The target was phosphoheptose isomerase from Cellvibrionales.

Target sequence: MKKIVLSHFNQSVQAKEISAPILAPQIVSAGQKVVEQLLKGYKVLSCGNGLAGYMANIITEALLLQYELERPGLPAICLNESGILTSICHRDGKSQLFSKQISALGQSGDLLIIFSSGTNPSNLVQAIQAAHDKSMEIIALTGKGDTDLSALLNNEDIELRIEHNDVHQISELQMLSVFCLCELIDKQLFGGES

Starting nanobody, numbered sequentially along the chain: QVQLVESGGGLVQAGGSLRLSCAVSGRTSSIWFFGWFRQAPGKEREFVAGINARSGYTYVADSAKGRFTISRDNAKNSVYLQMDSLKPEDTALYYCAAKDLNRFPISVSPENYDYWGQGTQVTVSS

Computed backbone of the complex, before any changes:
């Protein structure tokens, strides 16, 4: 039993070591992009399925309220409200869960942050398309299997791609990336100068 | 309570350089962002560049990226705009502005700035 636990810890360490040099510059670029869009007066929309939906809620809460530093709230909306999702599912179908909301809420210059666990989900494909139709920019946190999502991104978009197939390893790295992003955003907007 | 006084404007040939200075005085402890704006005749005031008073993070508008640099000297209480590779379309009245931490929304739009200088004229001739 102890060997199973230690194996999970070892896999997590290895995934982080492999991913860090690839993700770090992209996380820095993503943090700069969020700061730029916020300073231009735009807002953040976020979404994801299942575990990835919790990542969307976490970054939204950190923006709306705070991560660590007490500061004014930043404009962000998570698109995973359950009543809205079940209504869209019954009315329009599960592929439109996020795109329907993006079409209503998104404005040119707004930022969409999507989280995908490597399963190439059609509702995130449609989310990307709806965001581009609204002239929004995209930060996509993806896994190895998200090839259709990756192919849809354009030059202004940023992909935080985790080259891994295991949903749990992808989720751990996405959570770590969110914490890094939150700290970078707060330091750029509100950090102290000596 | 914050006063801003611009200097360094003038006439310059296209491709030339100028450095604008903004002397900052008064109670600055609540200021989180300093900005340079410009207004050409018949146009609205537009953001050029800004610097976070606390983090030192800088932001330059797309029209000025690669040509203009904003900086701050805390010891002299001054904010600078270094303008290189000037073009005739850069001709405008340039304003220094400051934004209080409590001012919302968080953006660089001119309506969100609390304190303004009187402006300094920059004229770029071809």

All structures and binding effects here were computed, and none was measured.

## Candidate 1: G56N and Y57R

We begin in the binder's CDR2, where G56N and Y57R together were predicted to weaken binding greatly. Tyr57 had rested against the target's Val35 and Gln188, while Gly56 had no stable partner. The candidate could not be placed reliably, and neither swap could be singled out.

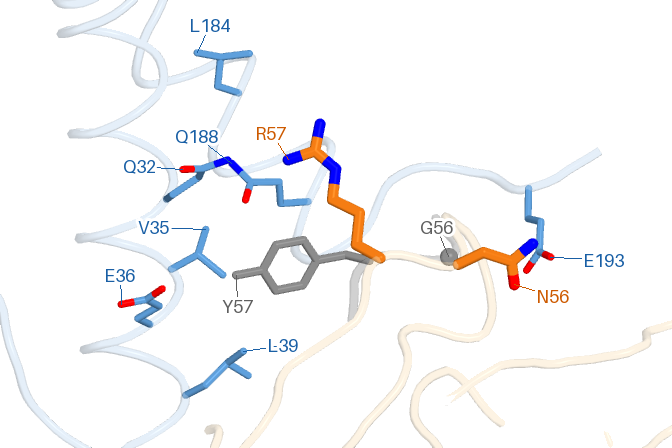
G56N and Y57R overlaid on the earlier pose near target Val35 and Gln188, with old side chains gray, new ones orange and target residues blue. In every panel, a dashed line is a polar contact in that particular model; some don't hold up in repeat predictions, and the text doesn't count them.

## Candidate 2: L101S

In CDR3, L101S gave a poorer predicted binder than the start. Leu101 had leaned on the target's Phe190, and with serine the pose became uncertain. A small polar side chain probably could not cover that aromatic ring.

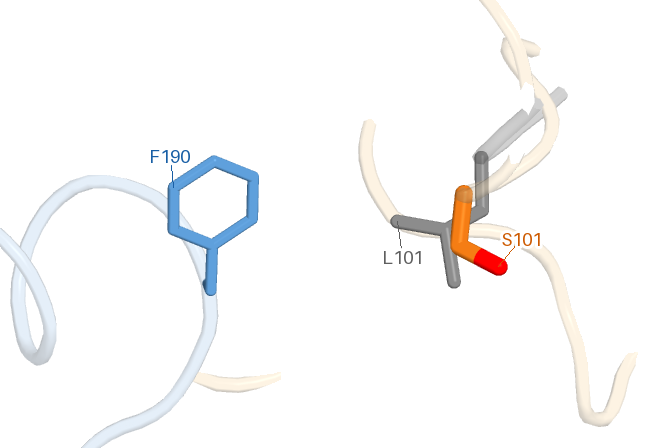
L101S beside target Phe190.

## Candidate 3: N52I

Back in CDR2, N52I was expected to enhance affinity greatly. Asn52 had hydrogen-bonded to the backbone of the target's Leu189, and isoleucine packed against that residue instead. The binder's Trp32 now bonded to that backbone and also met target Leu39 and Phe190. The interface thus seems to have gained hydrophobic contact without giving up a hydrogen bond. This became the best design so far.

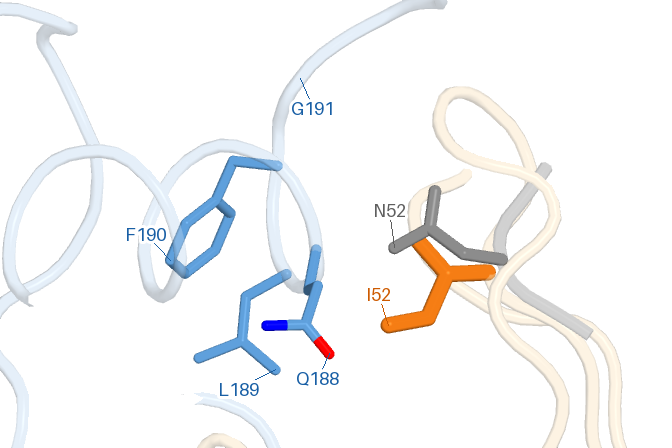
N52I beside target Leu189 and Phe190.

## Candidate 4: R54L and L101R

Adding R54L in CDR2 and L101R in CDR3 was predicted to weaken binding sharply. Arg54 had only grazed the target from Phe190 to Glu193, whereas Leu101 had sat against Pro72 and Phe190. No dependable pose emerged. A charge on that nonpolar patch may have been costly, though neither swap was tested alone.

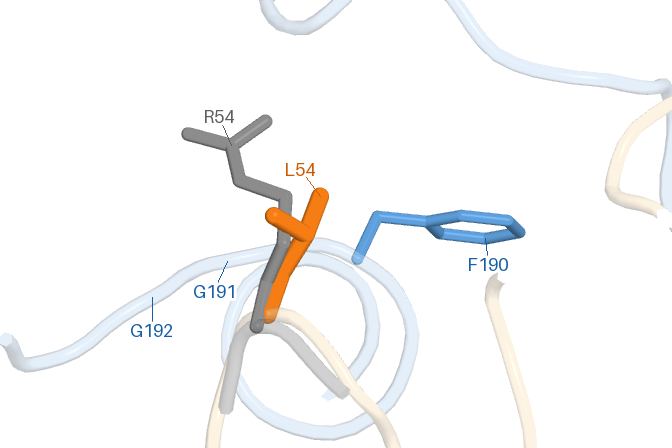
R54L near target Phe190, Gly191 and Gly192.

## Candidate 5: R54W and Y57L

With R54W and Y57L, both in CDR2, the nanobody was expected to be a much weaker binder than the best design so far. Tryptophan replaced the lightly engaged arginine, and leucine replaced a tyrosine touching target Val35, Leu39 and Gln188. The pose was too uncertain for contacts to explain the loss.

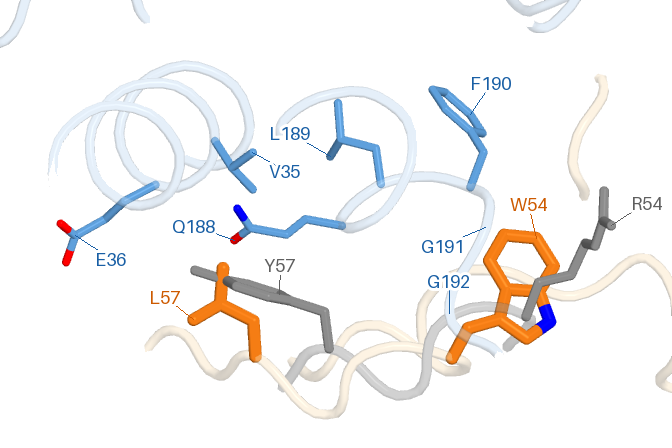
R54W and Y57L near target Val35, Gln188 and Gly192.

## Candidate 6: F33M, Y57L and N102R

Combining F33M in CDR1, Y57L in CDR2 and N102R in CDR3 produced a better predicted binder, and all three were carried forward. Met33 brushed the target's Leu39, where phenylalanine had made no lasting contact. Leu57 kept only Gln188 of tyrosine's partners, and position 102 stayed unengaged. These contacts hardly explained the gain. Still, leucine could be accommodated at 57, which cast suspicion on Trp54 in the previous candidate.

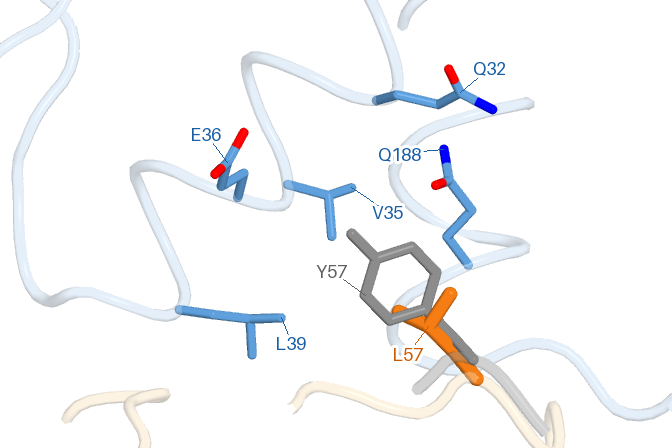
Y57L near target Val35, Leu39 and Gln188.

## Candidate 7: Y59F and I106L

Y59F in CDR2 and I106L in CDR3 were expected to leave affinity about the same, and neither was kept. Phe59 retained tyrosine's contacts with target Leu39 and Lys40 and added Glu36. Leu106 held on to Pro72 and Phe190 but lost Leu74. Similar nonpolar shapes appeared tolerable, although opposing effects could have cancelled.

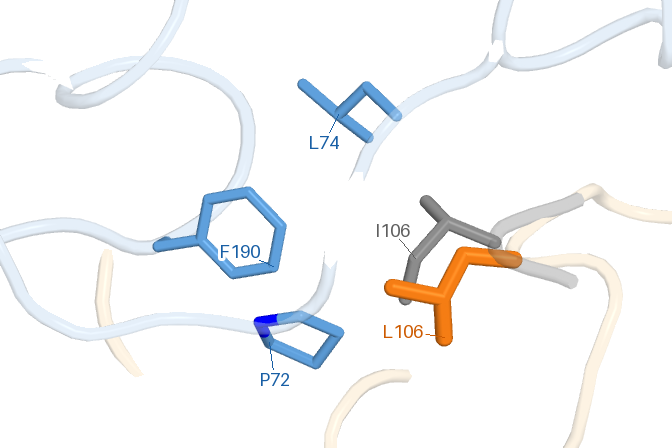
I106L among target Pro72, Leu74 and Phe190.

## Candidate 8: S55L

The single CDR2 swap S55L was expected to reduce affinity steeply. Ser55 had nestled against the target's Gln188, hydrogen-bonding to its backbone, and had made a main-chain bond with Gly191. With leucine, no convincing pose was found. Such a close approach to the target's backbone probably needs a small polar residue.

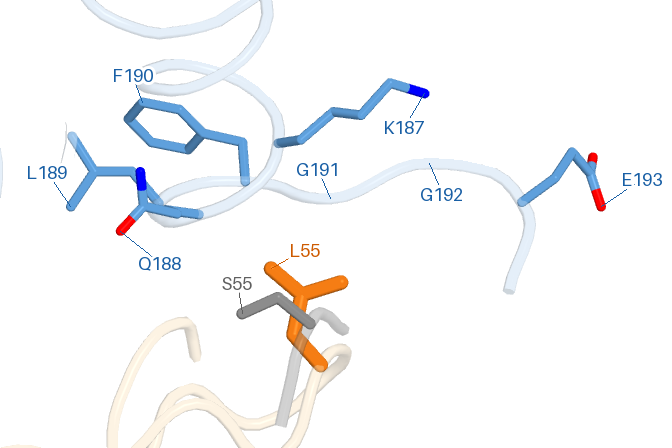
S55L near target Gln188 and Gly191.

## Candidate 9: L57G

Nearby, L57G made a far poorer predicted binder than the best design so far. Glycine lost leucine's contact with the target's Gln188. The binder's Ile106 also left Pro72 and Phe190 for Leu189, while Ser55 settled against Gly191. Removing the side chain probably cost packing and may have loosened CDR2.

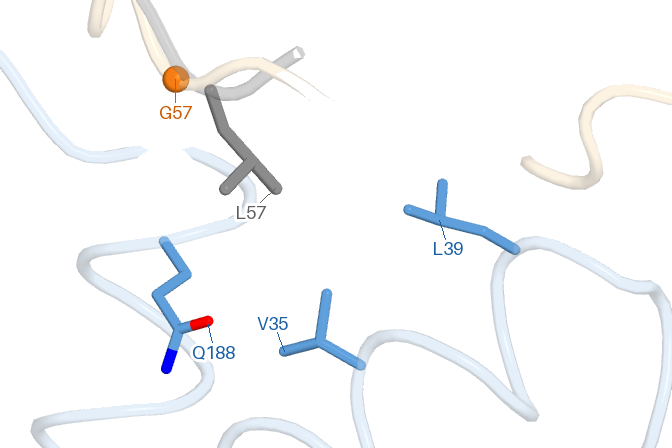
L57G near target Val35, Leu39 and Gln188.

## Candidate 10: S107V

Binding was predicted to weaken with S107V in CDR3. Serine had skimmed the target's Leu38, Leu39 and Gly41, while valine pressed on Leu39. The binder's Phe104 gained Leu38, Leu74 and Leu189, but its Tyr59 lost Leu39 and its Ile106 lost Pro72 and Leu74. The added bulk seems to have displaced useful contacts.

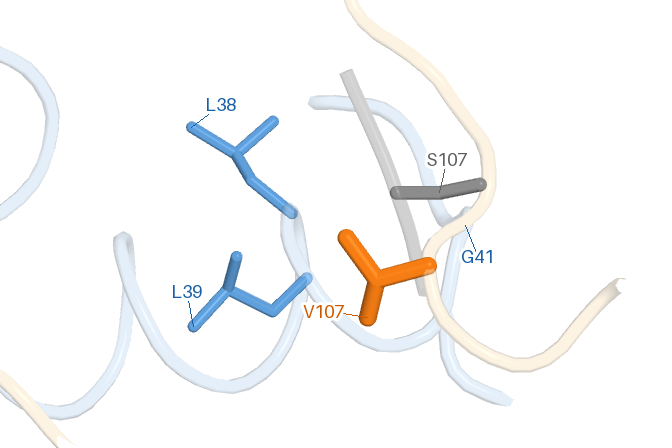
S107V beside target Leu38, Leu39 and Gly41.

## Candidate 11: S107A and D114N

Two CDR3 swaps, S107A and D114N, were together predicted to strengthen binding, giving a new best design so far. Ala107 lay lightly along the target from Leu38 to Gly41, much as serine had, and position 114 had no steady partner before or after. The binder's Ile106 traded Pro72 and Phe190 for Leu38 and Leu189, its Arg54 gained Gly191, and its Trp32 lost Leu39. Alanine's small size may have suited this spot, but the credit belonged to the pair.

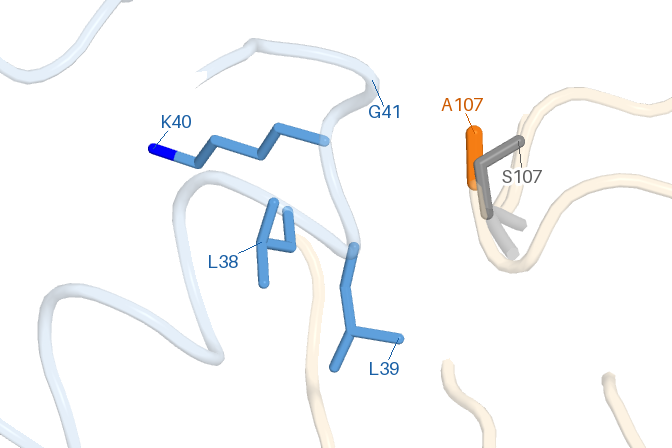
S107A along target Leu38, Leu39, Lys40 and Gly41.

## Candidate 12: L57R, Y59E and A107E

L57R and Y59E in CDR2, with A107E in CDR3, were expected to reduce affinity severely. Arg57 reached the target's Val35 and hydrogen-bonded to Gln188, and Glu107 lay against Gly41. Glu59 kept Leu39, lost Lys40 and sat near the negatively charged Glu36, while the binder's Lys65 approached the positive Lys40. Repulsion between like charges plausibly contributed.

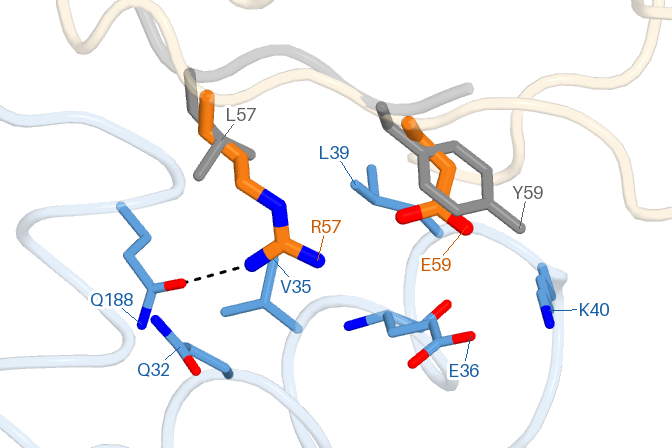
L57R and Y59E near target Val35, Glu36, Lys40 and Gln188.

## Candidate 13: L57I, Y59K and L101N

A far poorer predicted binder resulted from L57I and Y59K in CDR2 plus L101N in CDR3. The original residues had packed against target Gln188, Leu39 and Lys40, and Pro72 and Phe190, respectively. No trustworthy pose remained. Losing nonpolar surface at 59 and 101 was a possible cause.

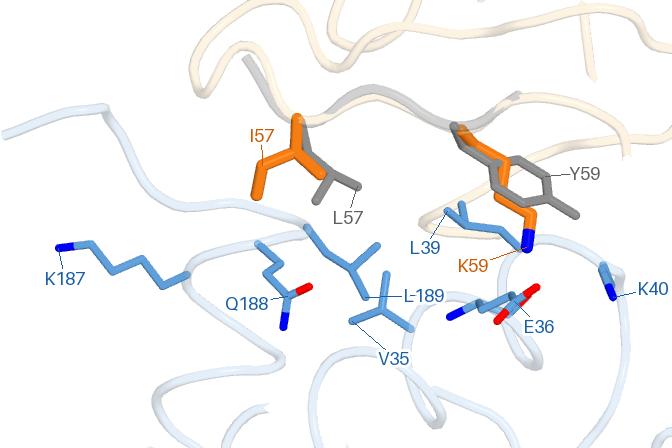
L57I and Y59K overlaid on the earlier pose near target Leu39, Lys40 and Gln188.

## Candidate 14: S55L, L101M and V108W

S55L in CDR2, joined by L101M and V108W in CDR3, was predicted to weaken binding drastically. Val108 had both packed against the target's Leu39 and bonded to it backbone to backbone, but the new pose was unresolved. Because S55L alone had caused a large drop, little could be concluded about Met101 or Trp108.

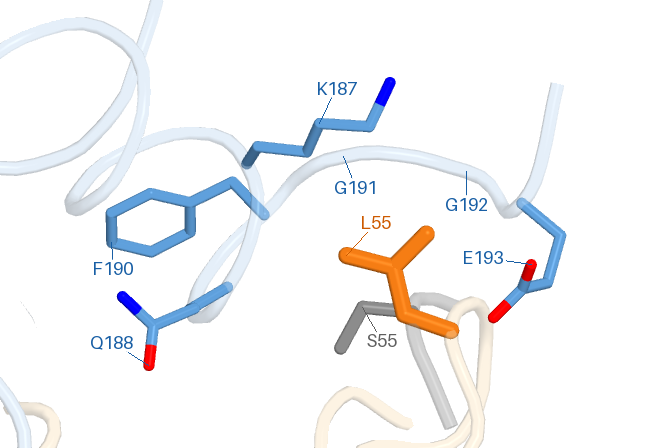
S55L overlaid on the earlier pose near target Gln188 and Gly191.

## Candidate 15: I106V

With I106V in CDR3, the nanobody was expected to be a weaker binder than the best design so far. Isoleucine had reached the target's Leu38, Leu74 and Leu189, whereas valine met only Gly41. The binder's Val108 stopped packing on Leu39, although Trp32, Pro105 and Ala107 gained contacts. Valine was probably too short for this cluster of leucines.

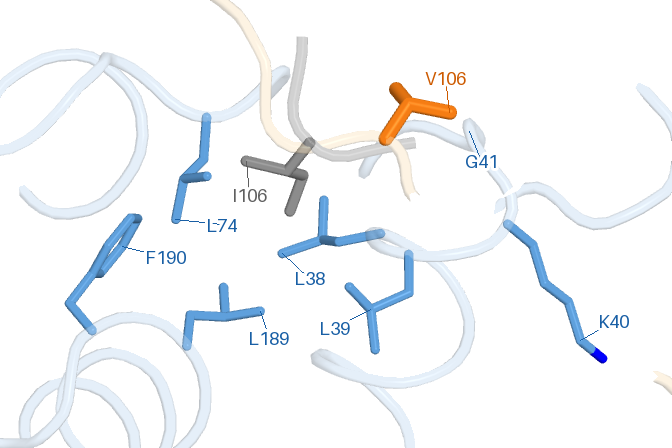
I106V among target Leu38, Gly41, Leu74 and Leu189.

## What the predictions favored

The overall best was candidate 11, carrying F33M, N52I, Y57L, N102R, S107A and D114N. It was a far better predicted binder than the start, with a confidently modelled interface.

Final sequence: QVQLVESGGGLVQAGGSLRLSCAVSGRTSSIWMFGWFRQAPGKEREFVAGIIARSGLTYVADSAKGRFTISRDNAKNSVYLQMDSLKPEDTALYYCAAKDLRRFPIAVSPENYNYWGQGTQVTVSS

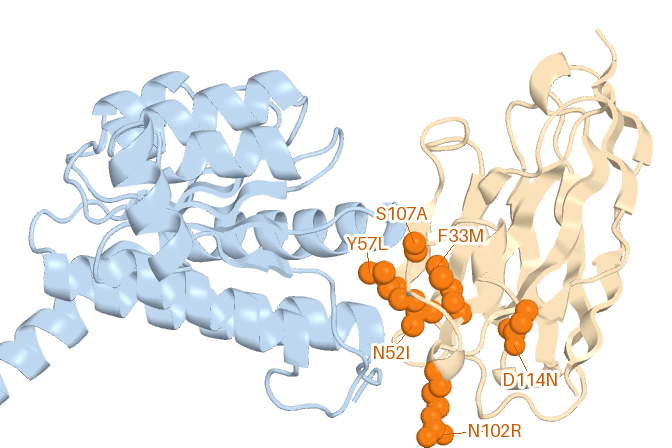
The final complex, with the target pale blue, the binder pale orange and side chains changed from the start as orange spheres.

So what did this target want? The predictions favored hydrophobic cover for its helical residues Leu38, Leu39, Leu189 and Phe190 and its loop residues Pro72 and Leu74. On the binder, that meant isoleucine at 52, leucine at 101, isoleucine or perhaps leucine at 106, and an aromatic ring at 59, with leucine at 57 resting on target Gln188.

The binder's Trp32, Ser55 and Val108 hydrogen-bonded to the target's backbone. Its framework residues Asp62 and Lys65 formed salt bridges with target Lys40 and Glu36, respectively, although Asp62 also lay near Glu36.

The predictions favored keeping binder positions 55 and 107 small, and avoiding shrinkage to glycine at 57, serine at 101 or valine at 106. Replacing Arg54 or adding charge at 57, 59, 101 or 107 also fared poorly, though only ever alongside other swaps.